# Reading a nanobody interface on a Nocardia SRPBCC protein

The surface at stake is a mostly greasy patch where a helix, a few strands and the loops between them come together. Leucine, valine, alanine, phenylalanine and proline dominate it, while glycines leave stretches of backbone exposed. It belongs to an SRPBCC family protein from Nocardia, and the binder is a nanobody, a single antibody domain that reaches its target mainly through three loops, CDR1 to CDR3.

Every structure and every outcome described here was computed, not measured, so whether any of these designs really binds is unknown. Residues are numbered sequentially along each chain as shown.

Target: MASTTVDTVVPAPRDVVYRLFAERDSLNAHLPVRITLRKPGAPEPSGVGAQYHVGLGGVGVTEETTDLVPGERVEYRIIAGAPVKRHVGTITLADAPGGTLVSYRMESEPSLPVPDKATELFLRALISPFLKAVKKAVAN

Starting nanobody: EVQLVESGGGLVQAGGSLRLSCVASGIVLMGFFNAWYRQPPGNERDWVATIAFWIKIYADSVKGRFTVSRDNAKNTLYLQMNSLEPEDTATYYCWDVRLKIWGQGTLVTVSS

The two are predicted to dock like this:
């Protein structure tokens, strides 16, 4: 099992940053992939149980939102499309000088024998564009 | 039926270069998790490189020497191997996340 956490400060209020992560498809303009809502959650379409496809041309992974704490936490898991036994993404938010401290953690248990170091590098590479996209989104 | 066919292997001198190809039929490679593995003689299959989304990652033993890429128009996965060493001798296999059965692979032999 491999995990990584990337921390950064986003120059925006916590509620603004929360919505960008919680409404997963809000970042499409700034991502190298497309996030598409496939199954709505509750009580709102982006709520818990929402299933998003993350990918291109109908190819990618399906992620299900598993926990939402407004202004504080977004959690999701991969349910299809990747070679993993388990993959969980957790985003936590706190107030910080200059805006919002974002801690983006991914935990992954690959289905194939891949060294933990390689998996950690892959996870960091996955997180980076999302953090950049959020920073770009708030800069407008 | 899904098939991945590896090619481009052969005998090469140490320090040389070789490009492996993997042609997919029955599936489209674009946007999926793809990888190269290799099986040295008498050993287990080892991970070499992965390409997925915007990400390329490599085993430490090949980093800086090998490059994985994909040509979506040709539905082909590539492995460019530079600065080959005798330790790179192996049968090379391509992989897609949807693959159920490994292909035959392509043998690379690096002579000193």
């Amino acid at each position: 099992m491999a995990s990584t956490t990337v921390d950064t400060v986003v120059p925006a209020p916590r509620d603004v940053v929360y919505r960008l992560f919680a409404e997963r498809d809000s970042l499409n303009a700034h991502l190298p992939v497309r996030i598409t809502l496939r199954k709505p959650g509750a009580p709102e379409p982006s709520g818990v149980g929402a299933q998003y496809h993350v990918g291109l041309g109908g190819v990618g992974v399906t992620e299900e939102t598993t926990d939402l704490v407004p202004g504080e936490r977004v959690e999701y898991r991969i349910i299809a499309g990747a070679p993993v036994k388990r993959h969980v993404g957790t985003i936590t938010l706190a107030d910080a000088p200059g805006g919002t401290l974002v801690s983006y953690r991914m935990e992954s248990e690959p289905s194939l024998p891949v060294p933990d170091k390689a998996t950690e590098l892959f996870l960091r590479a996955l997180i980076s564009p999302f953090l950049k996209a959020v920073k770009k989104a708030v800069a407008n | 039926e899904v098939q991945l066919v590896e090619s481009g292997g052969g005998l090469v001198q140490a320090g040389g270069s070789l490009r492996l190809s993997c042609v997919a039929s029955g599936i489209v490679l674009m946007g999926f998790f793809n990888a190269w593995y290799r099986q040295p003689p008498g050993n287990e299959r080892d991970w070499v490189a992965t390409i997925a989304f915007w990400i390329k990652i490599y085993a430490d033993s090949v980093k800086g020497r090998f490059t994985v890429s994909r040509d979506n128009a040709k539905n082909t996965l590539y492995l460019q191997m530079n600065s080959l060493e005798p330790e790179d001798t192996a049968t090379y296999y391509c992989w897609d996340v949807r693959l159920k059965i490994w292909g035959q692979g392509t043998l690379v032999t690096v002579s000193s």

On the target, the helix contributes A118, L121, F122, A125, L126 and P129. The strands offer G55, L56, V59, G60 and V61, and the loops add P32, V33, G81, P83 and L112 to P115. For the starting nanobody, the prediction did not settle on a trustworthy way of sitting on this surface, so its contacts cannot be listed.

## CDR1, CDR3 and position 57

The first variant changed three aromatic residues of the binder: F32W and F33Y in CDR1, and W95F in CDR3. All three stayed aromatic, but their size and polarity shifted. The combination was predicted to be deleterious, and the starting design remained the working design. With no reliable pose before or after, contacts cannot explain the drop.

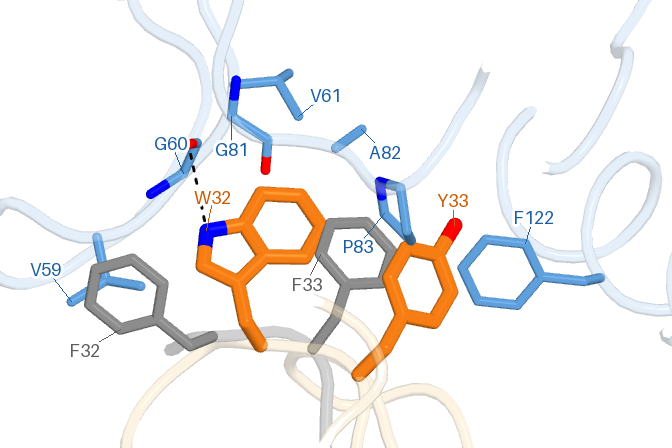
Close-up of F32W and F33Y, with the old side chains in gray, the new ones in orange and target residues including V59, V61, P83 and F122 in blue. Throughout, dashed lines are the polar contacts of just the one model drawn; the text follows the consensus of the predictions, so the two can differ.

The next edit stood alone: I57W, at the end of CDR2, swapped a medium-sized greasy side chain for a large aromatic one. Computed binding went down, and the edit was not kept. Again there was no dependable pose to show why.

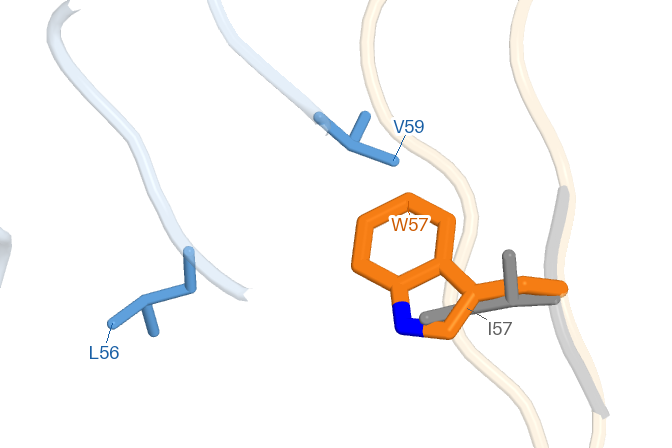
Close-up of I57W, with target residues L56 and V59.

Another variant combined F32V and F33H in CDR1 with I57L in CDR2. This trimmed one aromatic, replaced the other with a more polar ring, and made a subtle change of shape at 57. It came out behind in the prediction, leaving the working design as it was. The contacts remained unresolved, so the loss cannot be assigned to any one edit.

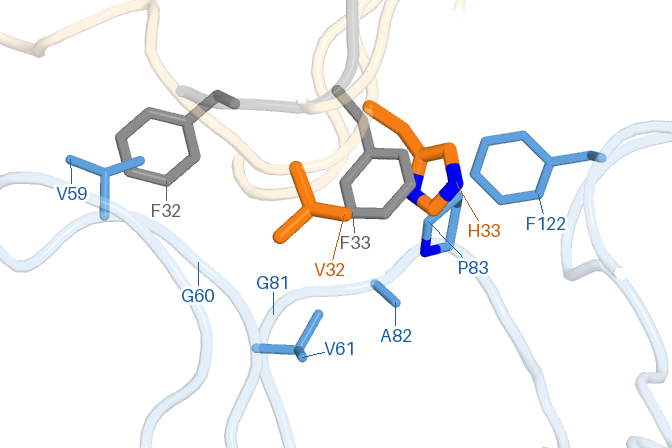
Close-up of F32V and F33H, with target residues including V59, V61, P83 and F122.

## Positions 34 and 98

Here the edits were N34H in CDR1 and R98K in CDR3. The first replaced an amide with an imidazole ring; the second kept a positive charge on a different side chain. By the score, this variant was superior by a wide margin, and it became the working design. It also came with a defined pose, yet neither H34 nor K98 held a steady contact with the target. The gain may therefore be indirect, and the contacts do not say how it arose or which edit mattered.

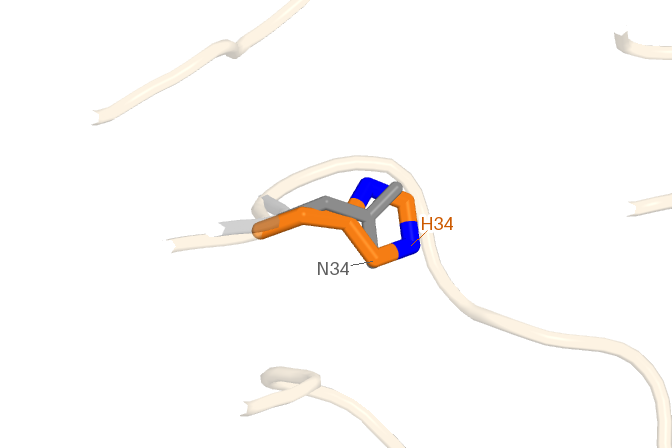
Close-up of N34H, with no target residue close enough to be drawn.

## Side chains facing the strands and loops

With a pose to read, the following variant changed three binder aromatics: F32Q, W54M and W95Y. F32 had packed against V59, G60, V61 and G81. W54 had covered P32, V33, L126 and P129 while its side chain hydrogen-bonded to the backbone of A125, and W95 had rested on P83 and L112. The modelled interaction became far weaker, the pose was lost, and the edits were dropped. Losing broad aromatic surface at 32 and 54 probably hurt, though the trio cannot be separated.

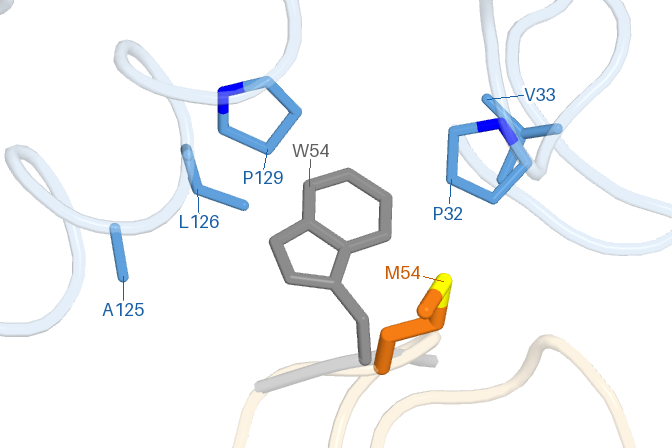
Close-up of W54M, with target residues P32, V33, A125, L126 and P129.

F32L and F53L came next, each exchanging an aromatic ring for a smaller greasy side chain. F32 had the contacts just described, and F53 in CDR2 had sat against V33, G55, L56 and G60. The pair was inferior by the score, and the working design did not change. The pose survived, but L32 kept only V59 and G60, and L53 only V33. Although F33 picked up V61, G81 and A82, the smaller side chains likely covered too little surface.

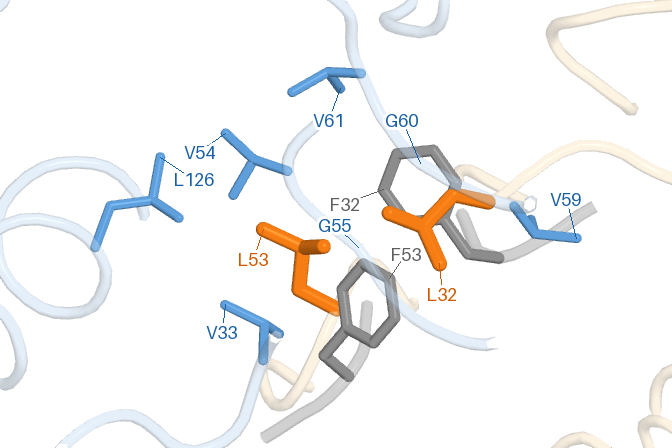
Close-up of F32L and F53L, with target residues including V33, G55, V59, G60 and V61.

Three edits then arrived together: V28A in CDR1, I57V in CDR2 and V97N in CDR3. V28 had no steady contact, I57 had packed on A118 and F122, and V97 had touched A82 and P83. This variant was predicted to be beneficial and became the working design. V57 now met L121 and F122, while N97 still touched P83 and its side chain hydrogen-bonded to the backbone of G81. That polar contact, which valine's side chain cannot make, is a plausible contributor, but the three edits were never tested apart.

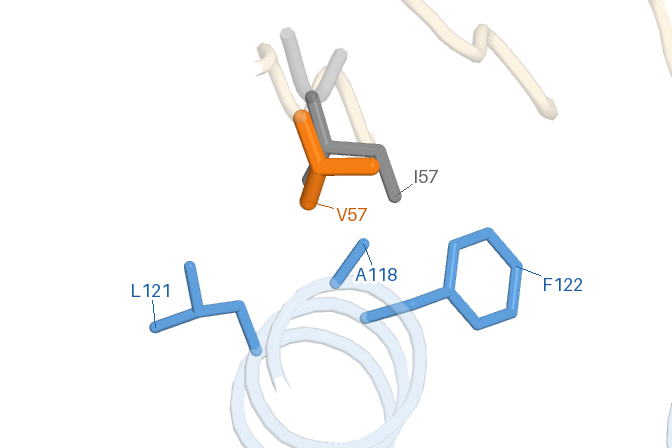
Close-up of I57V, with target residues A118, L121 and F122.

F53W and W95V followed, enlarging one greasy contact and shrinking another. F53 now packed on V33, G55, L56 and V59; W95 still sat on P83 and L112. Computed binding fell, so neither edit was carried forward. W53 reached V54 and L126 but gave up L56 and V59, while V95 made only slight contact with L112. The hydrogen bond from N97 to G81 also disappeared. Valine's smaller surface at 95 is one likely cost, but the pair leaves the blame shared.

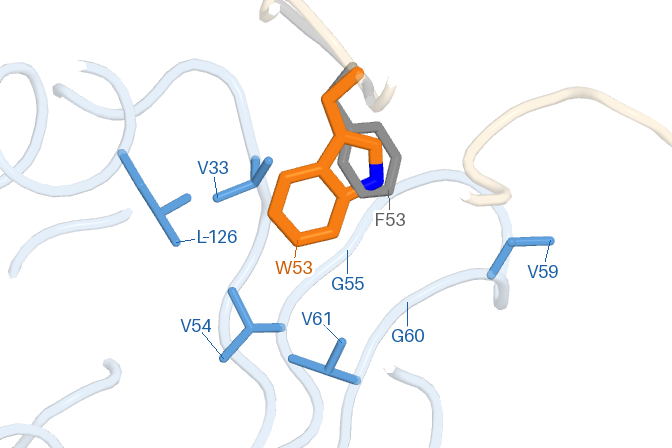
Close-up of F53W, with target residues including V33, V54, G55, V59 and L126.

## CDR2 against the helix

The next variant carried A52S and I55R. A52 had packed on F122, and I55 on F122, A125 and L126. The prediction turned sharply deleterious, and the working design stood. No reliable pose remained; a charged arginine among such greasy neighbors is a reasonable suspect, though A52S came with it.

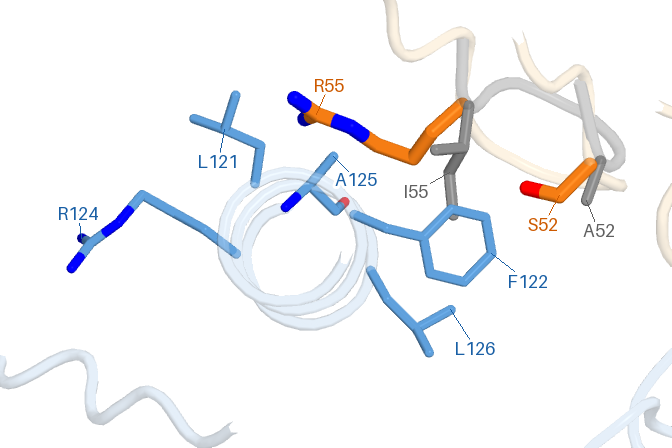
Close-up of I55R and A52S, with target residues including F122, A125 and L126.

I55R appeared again, this time with F33S in CDR1. F33 had packed on P83 and F122, so both edits put polar or charged groups where greasy side chains had been. The variant finished far behind in the prediction and was set aside. Its pose was lost too, consistent with a poor match in polarity, but the two effects cannot be split.

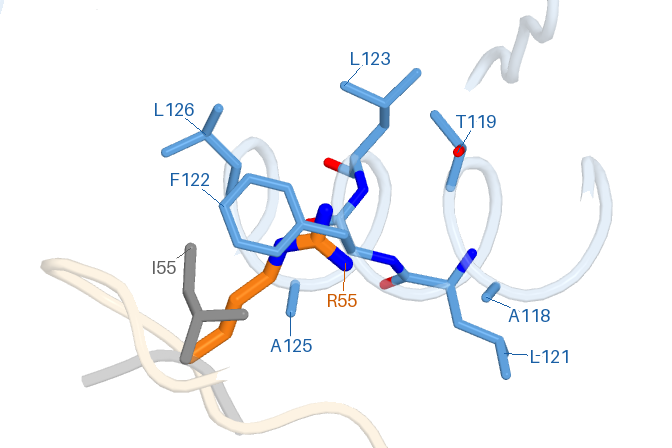
Close-up of I55R, with target residues including A118, F122, A125 and L126.

The trio F33I, W54L and I55F kept all three positions greasy while redistributing their bulk. F33 had touched P83 and F122; W54 had its broad contact with P32, V33, L126 and P129 plus the hydrogen bond to A125; I55 had faced F122, A125 and L126. Computed binding dropped steeply, and the working design was retained. The pose was no longer dependable. Leucine's side chain cannot form the hydrogen bond that W54 made, which may be part of the loss.

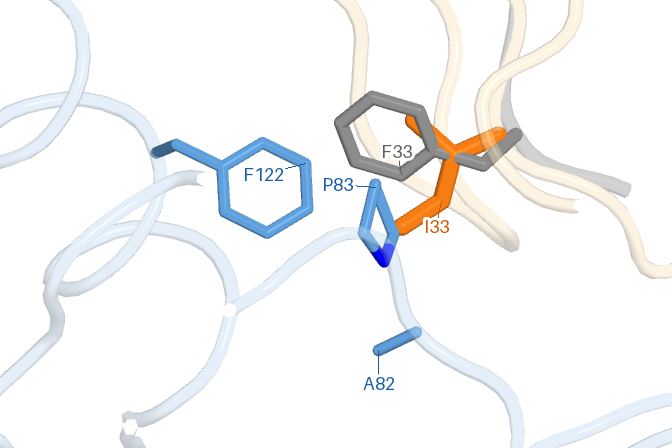
Close-up of F33I, with target residues A82, P83 and F122.

F32L, A52L and I55L also stayed within greasy chemistry. They replaced the ring beside V59 to G81, enlarged the small residue at F122, and altered the shape of the side chain facing F122, A125 and L126. The result was much inferior by the score, and nothing was kept. With the pose gone, extra bulk at 52 is only one possible cause.

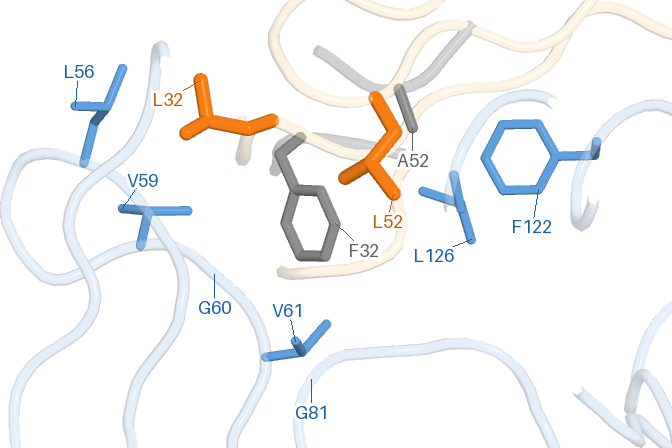
Close-up of F32L and A52L, with target residues including V59, G60, V61, G81 and F122.

A related variant paired I55L with F32H and A52T, starting from the same contacts at all three positions. The modelled interaction was again far weaker, and the working design held. No confident contacts survived. Histidine is more polar than phenylalanine, a likely handicap beside V59 and V61, but the other two edits may have contributed.

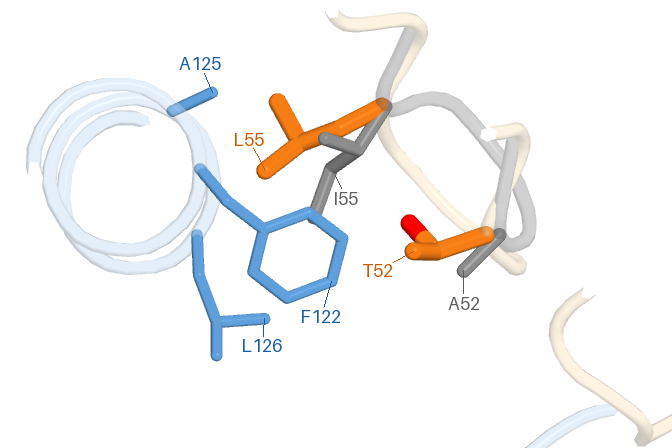
Close-up of I55L and A52T, with target residues F122, A125 and L126.

A52I and I55L then came without any CDR1 change. A52 had touched F122, and I55 had packed on F122, A125 and L126. This pair, too, was predicted to be strongly deleterious and was not adopted. The pose vanished, so disruption was possible here with F32 intact. Crowding from the larger residue at 52 is plausible, but not isolated.

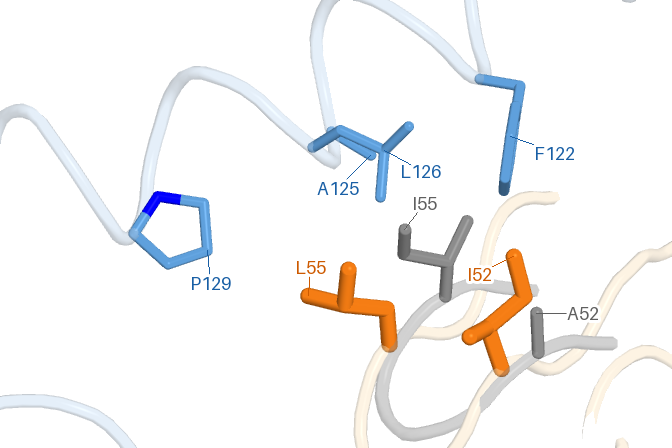
Close-up of I55L and A52I, with target residues F122, A125, L126 and P129.

## CDR1 and CDR3 beside G81

F32L returned with N97Y. F32 had packed on V59, G60, V61 and G81; N97 had touched P83 and hydrogen-bonded through its side chain to the backbone of G81. The variant came out behind, and the working design was unchanged. Y97 packed on G81, A82 and P83 and hydrogen-bonded to the backbone of A82, but L32 kept only V59 and G60, and F53 lost L56 and V59. Reduced greasy contact is the likelier problem, since a polar link remained.

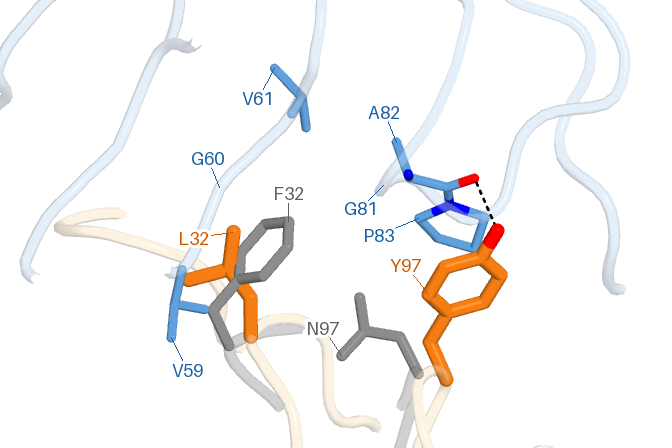
Close-up of F32L and N97Y, with target residues V59, G60, V61, G81, A82 and P83.

F32N tested position 32 alone, putting a small polar amide where the ring had met V59, G60, V61 and G81. Computed binding went down by a large margin, and the edit was rejected. The pose was lost with it. An amide probably suits this greasy strand surface poorly, and here no companion edit shares the blame.

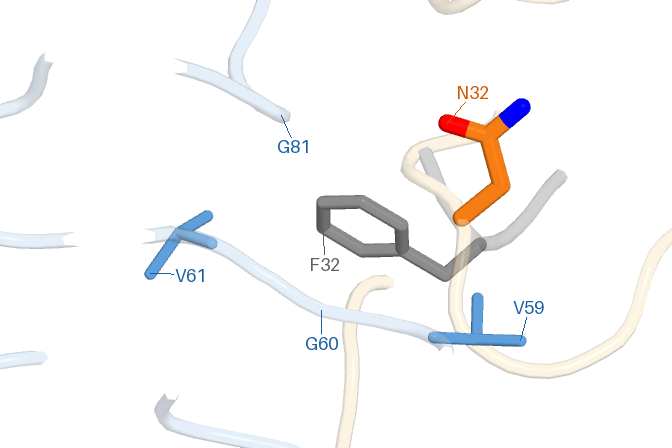
Close-up of F32N, with target residues V59, G60, V61 and G81.

## Position 50 and the CDR2 tip

T50V was another single edit, at the start of CDR2, where T50 had packed on F122. It replaced a hydroxyl-bearing side chain with a fully greasy one of similar size. The variant came out ahead in the prediction and became the working design. V50 still packed on F122, and V57 gained contact with A118. A less polar side chain probably fits better against F122's ring.

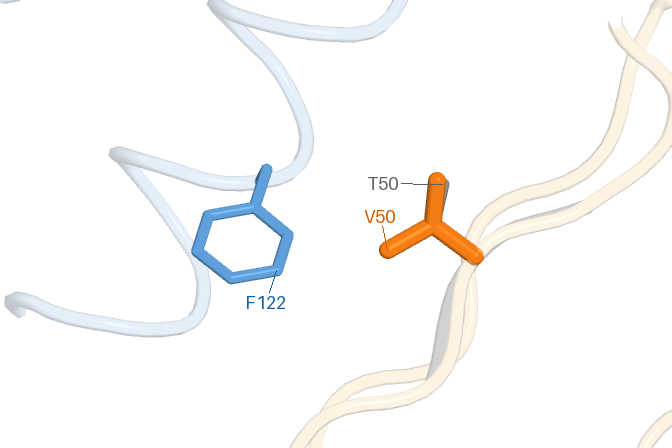
Close-up of T50V, with target residue F122.

The last variant combined F32G, F53K and W54L. F32 had its strand contacts, F53 packed on V33, G55 and L56, and W54 held its greasy contacts and the hydrogen bond to A125. The prediction was heavily deleterious, and the pose was lost. Removing one side chain, charging another and shrinking a third probably stripped away much of the greasy contact, though their shares are unknown.

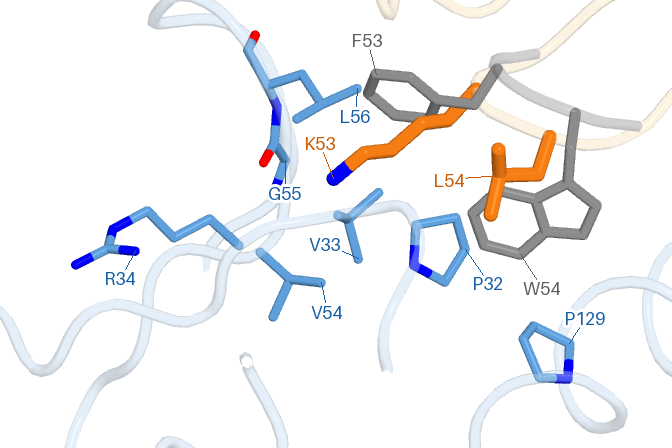
Close-up of W54L and F53K, with target residues including P32, V33, G55, L56 and P129.

The overall best is therefore the T50V variant, which also carries N34H, R98K, V28A, I57V and V97N. It was predicted to be far superior to the start, with a confident interface.

Final nanobody: EVQLVESGGGLVQAGGSLRLSCVASGIALMGFFHAWYRQPPGNERDWVAVIAFWIKVYADSVKGRFTVSRDNAKNTLYLQMNSLEPEDTATYYCWDNKLKIWGQGTLVTVSS

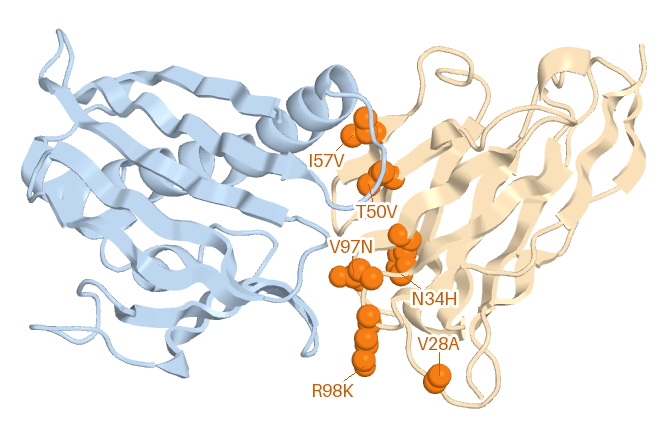
The whole final complex, with the target in pale blue, the binder in pale orange and the side chains that differ from the start as orange spheres.

## What this target wants from a binder

The predictions favor a broad greasy interface with a few well-placed polar contacts. Position 32 wants an aromatic ring against V59, G60, V61 and G81: phenylalanine outscored every replacement, and asparagine failed there alone. F33, against P83 and F122, and F53, against V33, G55 and L56, also look worth keeping, though their replacements always came with other edits.

W54 appears to serve twice, covering P32, V33, L126 and P129 while hydrogen-bonding to the backbone of A125. W95 covers P83 and L112. Neither was tested alone, but no variant that replaced either one improved the prediction.

Facing the helix, valine at 50 has the clearest support. Valine at 57 belongs to a successful group, A52 is best left small, and I55 is best left as isoleucine, with the caution that 52 and 55 were never separated from other changes. Asparagine at 97 offers a hydrogen bond to the backbone of G81. The framework helps too: Y37 packs on P113 and hydrogen-bonds to its backbone, W47 covers V114, P115 and A118, and W102 meets L112.

What the predictions advise against is a polar side chain at 32 and, more tentatively, charge at 55, added bulk at 52 or lost aromatic surface at 54. H34 and K98 are a reminder that a large predicted gain can come from residues with no steady contact at all.